Target, a histidine phosphatase family protein: MIYLIRHASAGDRYRWDGDDVDRPLDDRGQQQAADLAEALGGQPITQVLSSRAVRCQETVGQLANQLGLTIGVEPDLFEGAHQSATALVKNLAVDQNHQVVLCSHGDVIPEVLRDLIMGGLKISGGRGCAKASLWALSPTKGQLIAGHYYATAAEFQV

Starting nanobody, numbered sequentially along the chain: QVQLQESGGGLVQPGGSLRLSCSASGSISSFNYMGWYRQALGKQRELVANIYKGGSIYYIDSVKGRFTISRDNAKNMVYLQMNSLKPEDTAVYFCNAFQVYSGRGYTTGAYWGQGTQVTVSS

Backbone model:
């Protein structure tokens, strides 16, 4: 199982006076990160990967803490890297003993889903990329054949 | 390598109060957040409260209005004031600090204390 998550709410770029990569979650985003940790904390997740953006790392930080996992920072999950992100997701699907969480951006995730759908992925739950949403991607024999969209962590059902 | 040490746990009656302290061996000002987690016997570790670098605070619903997290950057201390304690608050409480990977140096991930037992029993 691969969980592909868009970072939670991080406020308005105009109100942030530092580098955009350093822009943190806002209060809503902190609540969304807690909701993700509650929704996924019962799953047998073995790895958490994130874009280097602070808002991505913070989105999955509480989940990683609850599971006793460290966050691996992946350049392939950063903004503009959708082709490399698709390759990363496909490579992770080969190892069926892993359940992996990936946190990335609104310009990456839709393109990854497009690539996977063109490769035969069947989707349910709609086709979206809301902040703090998740795609649950189901590998079968190392291939991604099914994906389900959850617009919020509260909608996630085992 | 920052080390965290909790204190202030103990046995209290329902409705009682405790104050947990977390001492860090180094500066806490650079952590993205610090917080408290708890683990009851036979349960998964859960968040109780986080205090973020910018001063924002998050509590889980079951402790809102009863628990207060605070920090003192000058003393490298984080506190959890626990009031109106209930038997359901019985757990080992862990101090946690989280620092995102910035691309500088090799310090990433989470730091944990050893835990302090809180028992709420009549």
């Amino acid at each position: 199982m691969i969980y592909l998550i868009r970072h939670a709410s991080a406020g308005d770029r105009y109100r942030w006076d530092g580098d955009d990569v350093d822009r943190p979650l806002d209060d809503r985003g902190q609540q969304q990160a807690a909701d993700l940790a509650e929704a996924l904390g019962g799953q047998p997740i073995t790895q958490v990967l994130s874009s280097r953006a602070v808002r991505c790392q913070e989105t999955v930080g509480q989940l990683a803490n609850q599971l006793g996992l460290t966050i691996g920072v992946e350049p392939d999950l950063f903004e503009g890297a959708h082709q490399s992100a698709t390759a990363l997701v496909k490579n992770l699907a080969v190892d069926q003993n892993h359940q992996v969480v990936l946190c990335s951006h609104g310009d990456v995730i839709p393109e990854v889903l497009r690539d996977l759908i063109m490769g035969g992925l069947k989707i349910s739950g709609g086709r979206g990329c809301a902040k703090a949403s998740l795609w649950a991607l189901s590998p079968t024999k190392g291939q991604l054949i099914a994906g389900h969209y959850y617009a919020t962590a509260a909608e996630f059902q085992v | 390598q920052v080390q965290l040490q909790e204190s202030g746990g103990g046995l209290v009656q329902p409705g009682g109060s405790l104050r947990l302290s977390c001492s860090a061996s180094g500066s806490i000002s650079s952590f993205n957040y610090m917080g408290w987690y708890r683990q009851a016997l036979g349960k998964q570790r859960e968040l109780v409260a986080n205090i973020y670098k910018g001063g924002s605070i998050y509590y889980i619903d079951s402790v809102k209005g009863r628990f207060t997290i605070s920090r003192d950057n000058a003393k490298n201390m984080v506190y959890l004031q626990m009031n109106s304690l209930k038997p359901e608050d019985t757990a080992v409480y862990f101090c946690n600090a989280f620092q995102v990977y910035s691309g500088r140096g090799y310090t990433t991930g989470a730091y944990w204390g050893q835990g302090t037992q809180v028992t709420v029993s009549s």

All structures and binding outcomes here are computed predictions, not measurements.

## Design 1: Tyr52Phe

What happens when Tyr52Phe removes a hydroxyl from the binder's CDR2?

Result: The edit is predicted to be deleterious. Either ring rests against target Gln30. Elsewhere, the binder gains contacts with target Glu58 and Val54, but its Tyr37 loses a hydrogen bond to target Asn65 and its Leu47 leaves target Gln62, perhaps outweighing those gains.

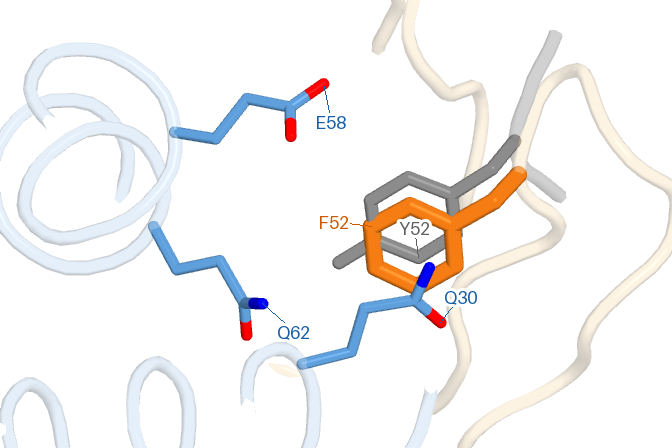
Tyr52Phe, with the old side chain gray, the new one orange, and target Gln30, Glu58 and Gln62 blue. Throughout, dashed lines are the polar contacts of just the one model drawn; the text goes by what most predictions agree on, which may be fewer bonds.

## Design 2: Ala110Gln

How does a longer, polar side chain fare in CDR3, with Ala110Gln?

Result: This design scores far above the start and becomes the parent sequence. Alanine only grazes target Asn65, whereas glutamine hydrogen-bonds to it and to the backbone of target Leu69 and Ile71. Its amide appears to bridge a helix and the adjoining loop. Binder Thr108 also gains a hydrogen bond to target Gln57.

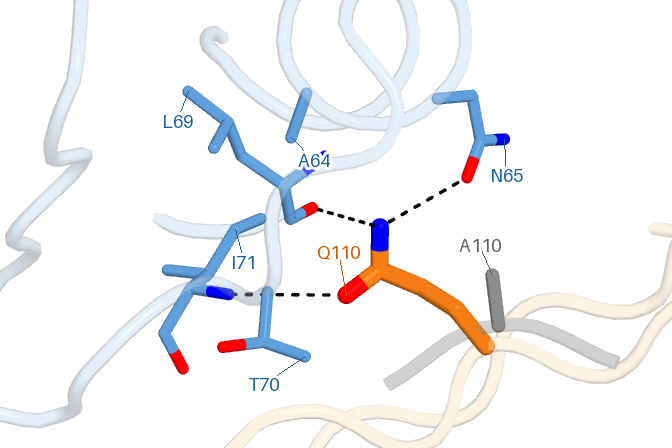
Ala110Gln with target Asn65, Leu69 and Ile71.

## Design 3: Asn96Lys

What does a positive charge at the base of CDR3 do, in Asn96Lys?

Result: It is predicted to be strongly deleterious. Asparagine hydrogen-bonds to target Asn65, and with lysine no reliable complex emerges. A long, charged chain probably cannot replace that compact pairing of amides.

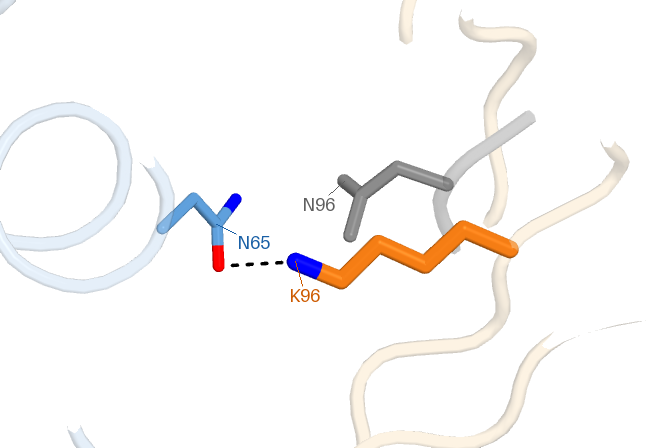
Asn96Lys beside target Asn65.

## Design 4: Gln110Ser

How does Gln110Ser, shorter but still polar, affect CDR3?

Result: The design scores far below the parent sequence. Serine keeps the hydrogen bond to target Asn65 but loses those to the backbone of target Leu69 and Ile71, suggesting that reach matters as well as polarity.

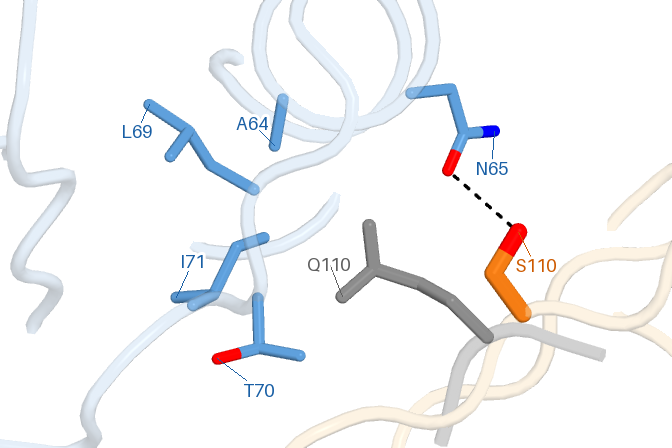
Gln110Ser with target Asn65, Leu69 and Ile71.

## Design 5: Val100Leu

What follows when Val100Leu enlarges a hydrophobic residue in CDR3?

Result: The edit is predicted to be highly deleterious. Valine nestles against target Val54 and Gln57, while the leucine variant cannot be placed with confidence. There may be too little room against this helix.

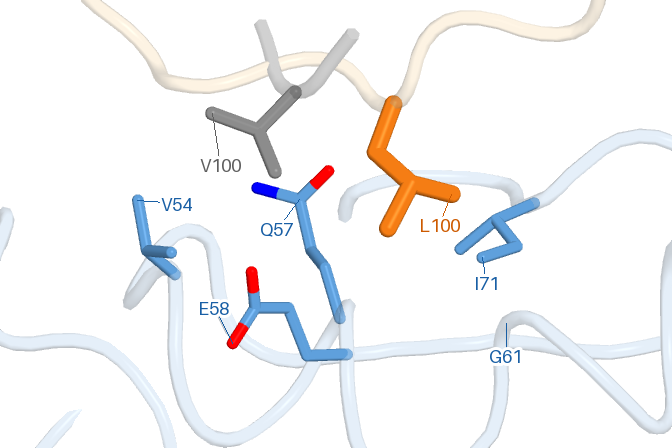
Val100Leu near target Val54, Gln57 and Glu58.

## Design 6: Tyr106Trp

Does a larger aromatic ring suit CDR3, as in Tyr106Trp?

Result: This design scores below the parent sequence. Tyrosine's backbone hydrogen-bonds to that of target Val73, but tryptophan holds no consistent contact. Binder Tyr101 now meets that valine, while binder Thr108 loses its bond to target Gln57, so the bulkier ring may rearrange the loop.

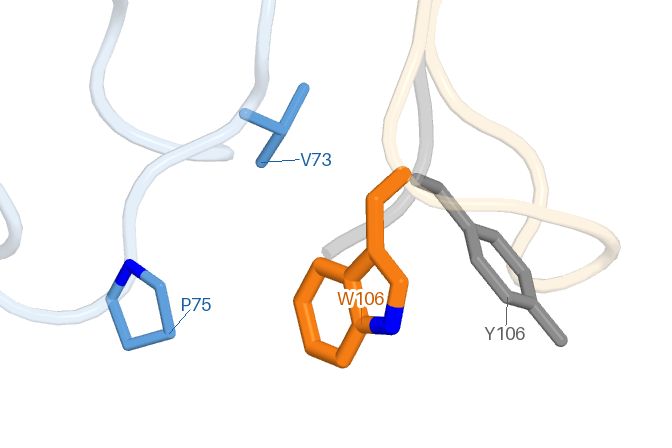
Tyr106Trp with target Val73 and Pro75.

## Design 7: Tyr52Asn

What if Tyr52Asn trades a CDR2 ring for a small amide?

Result: The trade is predicted to be strongly deleterious. Packing against target Gln30 gives way to hydrogen bonds with target Glu58 and the Leu25 backbone. Nearby binder residues gain contacts too, but framework Gln44 loses its bond to target Gly41. New hydrogen bonds need not repay what they displace.

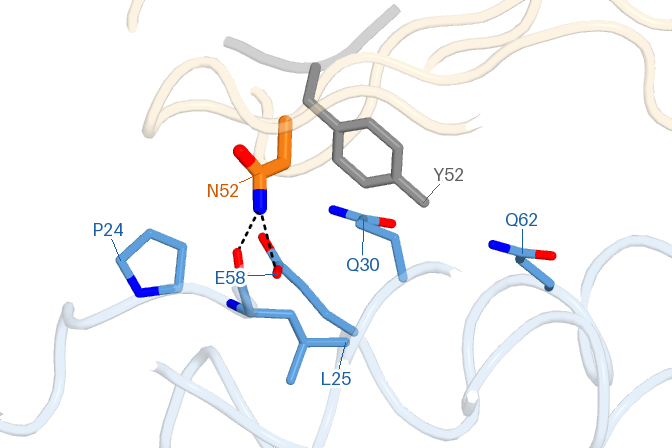
Tyr52Asn among target Leu25, Gln30 and Glu58.

## Design 8: Tyr52Phe

How does Tyr52Phe fare now that the binder carries Gln110?

Result: It scores far below the parent sequence. Both rings lie against target Gln30, so the contacts do not explain the drop.

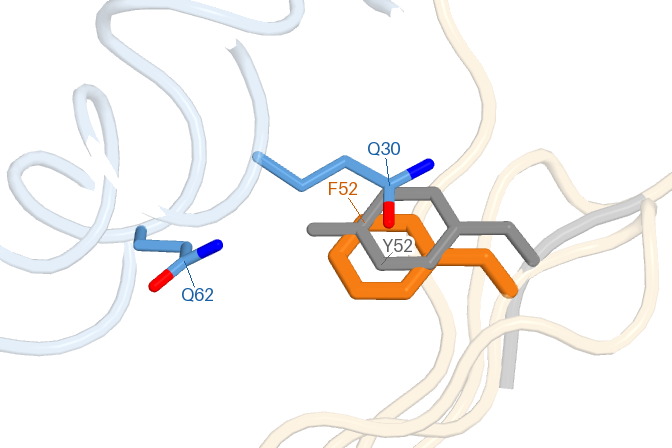
Tyr52Phe with target Gln30 and Gln62.

## Design 9: Gly103Met

What comes of giving a CDR3 glycine a side chain, with Gly103Met?

Result: The edit is predicted to be deleterious. Glycine only brushes target Arg52, and methionine only brushes target Val73. The loop may give up useful flexibility for little packing in return.

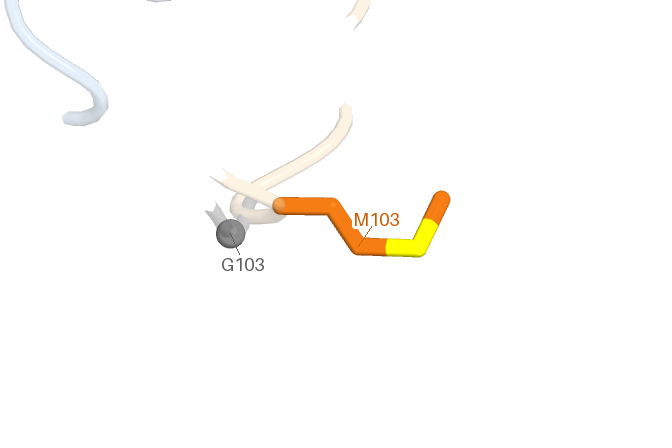
Gly103Met, with no target residue near enough to be drawn.

## Design 10: Asn32His

How does CDR1 respond when Asn32His replaces an amide with a ring?

Result: The design scores well below the parent sequence. Asparagine sits at the fringe of target Val54 and Glu58, and histidine leaves the binding arrangement uncertain. Such light contacts offer no clear explanation.

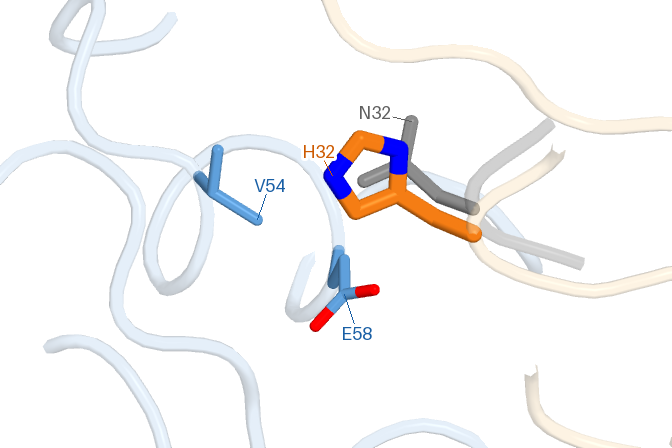
Asn32His beside target Val54 and Glu58.

## Design 11: Phe98Arg

What happens when Phe98Arg swaps a CDR3 aromatic for a charged chain?

Result: The swap is predicted to be highly deleterious. Phenylalanine lies against target Gln57, Glu58, Gly61 and Ile71, while arginine yields no dependable model of the complex. Despite the nearby glutamate, burying a charge here is probably costly.

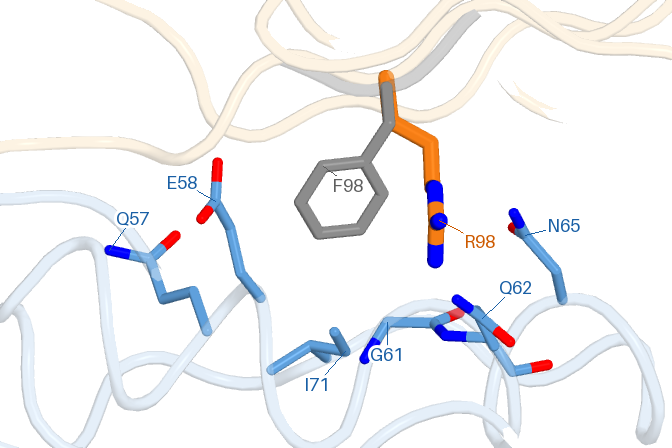
Phe98Arg laid onto the earlier design's pose, with target Glu58, Gly61 and Ile71.

## Design 12: Phe98Leu

What about a smaller nonpolar residue at the same position, Phe98Leu?

Result: The edit is predicted to be beneficial and joins the parent sequence. Leucine touches target Glu58, Gly61 and Ile71 only lightly. However, binder Tyr33 gains a hydrogen bond to target Asn65, and binder Arg104 and Gln110 now press against target Arg52 and Ile71, respectively. Less bulk may let the surrounding residues settle closer.

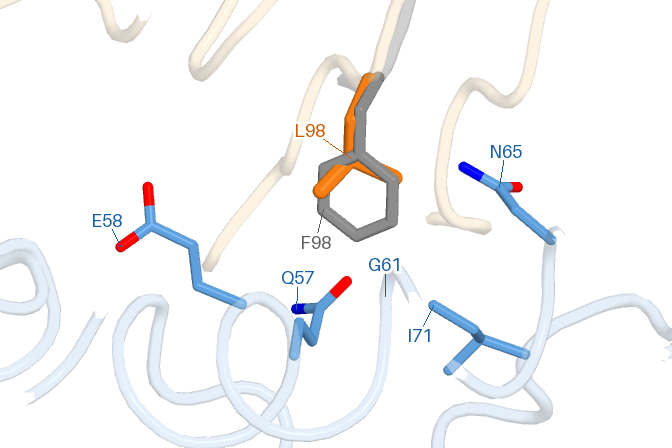
Phe98Leu with target Glu58, Gly61 and Ile71.

## Design 13: Ser102Leu

Does the middle of CDR3 favor a more hydrophobic residue, as in Ser102Leu?

Result: This design scores far below the parent sequence. Serine fits against target Val21 and hydrogen-bonds to target Asp22, while its backbone bonds to target Arg52. Leucine merely skims all three, so the site seems to call for a small, polar group.

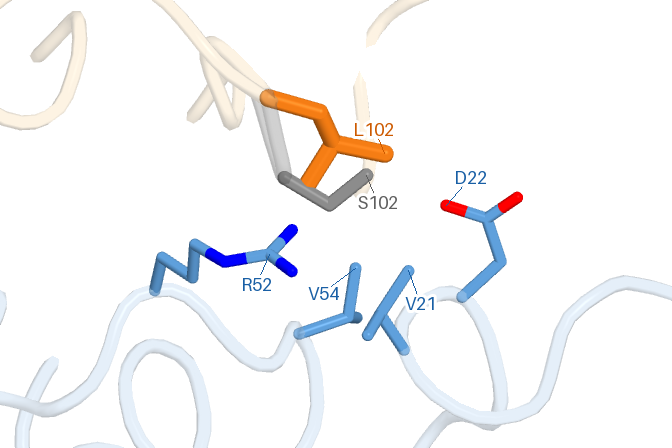
Ser102Leu near target Val21, Asp22 and Arg52.

## Design 14: Val100Ala

What does trimming a CDR3 side chain do, in Val100Ala?

Result: The design scores above the parent sequence and replaces it. Alanine preserves the packing against target Val54 and Gln57, although binder Tyr33 loses its bond to target Asn65. Taken with Val100Leu, this suggests a tight space best filled by a small residue.

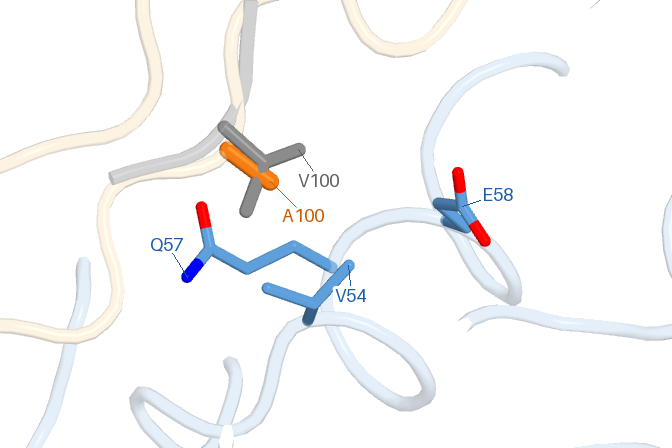
Val100Ala with target Val54, Gln57 and Glu58.

## Design 15: Thr108Asp

How does a negative charge fare in CDR3, with Thr108Asp?

Result: It is predicted to be strongly deleterious. Threonine both hydrogen-bonds to target Gln57 and leans on target Ile71, whereas the aspartate variant finds no convincing placement. Aspartate lacks threonine's methyl group, and its charge probably sits poorly beside isoleucine.

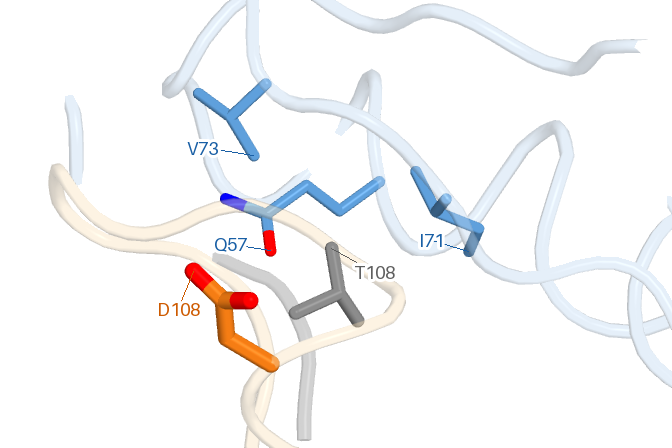
Thr108Asp laid onto the earlier design's pose, with target Gln57, Ile71 and Val73.

## Design 16: Leu98Pro

What if Leu98Pro constrains the CDR3 backbone?

Result: The design scores far below the parent sequence. Leucine lightly contacts target Gly61 and Ile71, but with proline the complex is no longer reliably modelled. Although also small and nonpolar, proline lacks a backbone NH and may distort the strand leading into the loop.

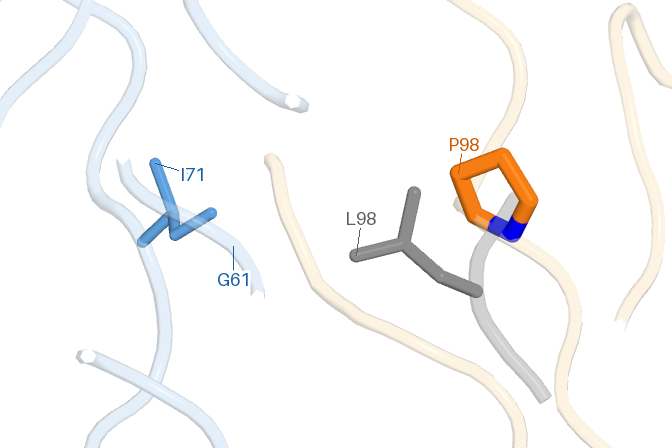
Leu98Pro beside target Gly61 and Ile71.

## Design 17: Tyr58Arg

What follows when Tyr58Arg puts a positive charge in CDR2?

Result: The edit is predicted to be highly deleterious. Tyrosine rests on target Gln31 and Ala34, while arginine scarcely reaches target Asp27. The binder shifts, losing framework contacts with target Asn65 and Gln62, which suggests that the ring helps set its orientation.

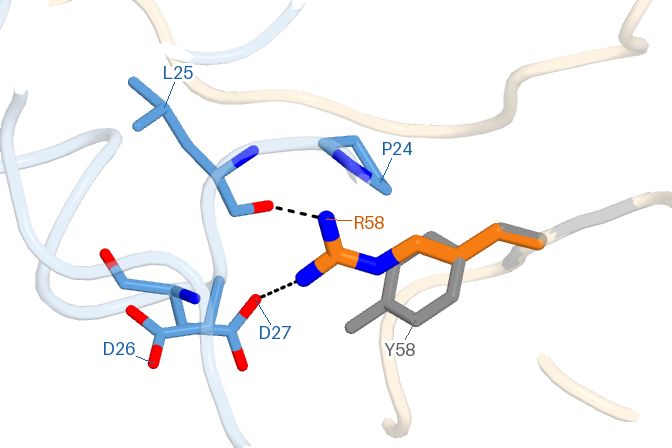
Tyr58Arg, with the old binder laid onto the new pose, near target Pro24, Leu25, Asp26 and Asp27.

## Design 18: Gln110Ala

With Leu98 and Ala100 now in the binder, what does the reversion Gln110Ala do?

Result: It scores far below the parent sequence. Alanine gives up the hydrogen bonds to target Asn65, Leu69 and Ile71 and keeps no lasting contact. Glutamine thus appears to remain important in the edited loop.

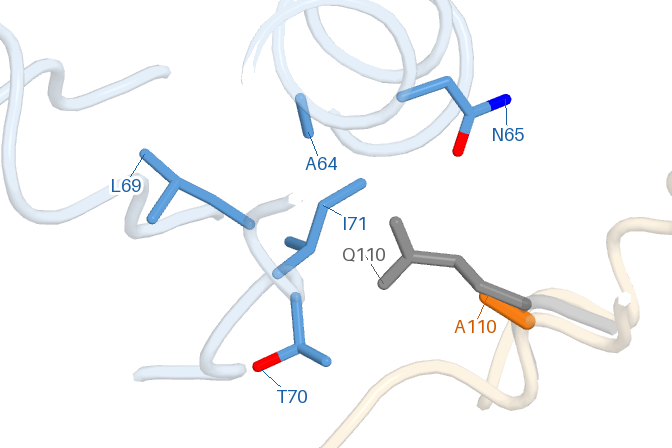
Gln110Ala with target Asn65, Leu69 and Ile71.

## What this target wants

The best design carries Phe98Leu, Val100Ala and Ala110Gln. It scores far above the start, and its interface is predicted with confidence.

Final sequence: QVQLQESGGGLVQPGGSLRLSCSASGSISSFNYMGWYRQALGKQRELVANIYKGGSIYYIDSVKGRFTISRDNAKNMVYLQMNSLKPEDTAVYFCNALQAYSGRGYTTGQYWGQGTQVTVSS

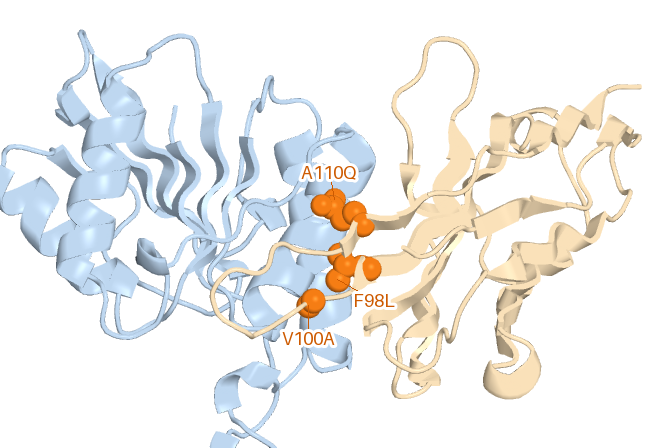
The whole final complex, with the target pale blue, the binder pale orange and side chains that differ from the start as orange spheres.

In the binder's CDR3, the predictions favor glutamine at 110, long enough to link target Asn65 with the backbone of target Leu69 and Ile71. They prefer modest nonpolar side chains against the target helix, leucine at 98 and alanine at 100. They also favor keeping the compact hydrogen-bonding residues Asn96, Ser102 and Thr108, which face target Asn65, Asp22 and Gln57, respectively.

In CDR2, they favor tyrosines at 52 and 58, against target Gln30, Gln31 and Ala34. Binder Ser56 and framework Tyr37, Gln44, Leu47 and Trp112 also contribute to the modelled interface, though no edit tests them.

The predictions argue against charge at binder positions 58, 96, 98 and 108, added bulk at 32, 100, 102, 103 and 106, proline at 98, and a shorter side chain at 110.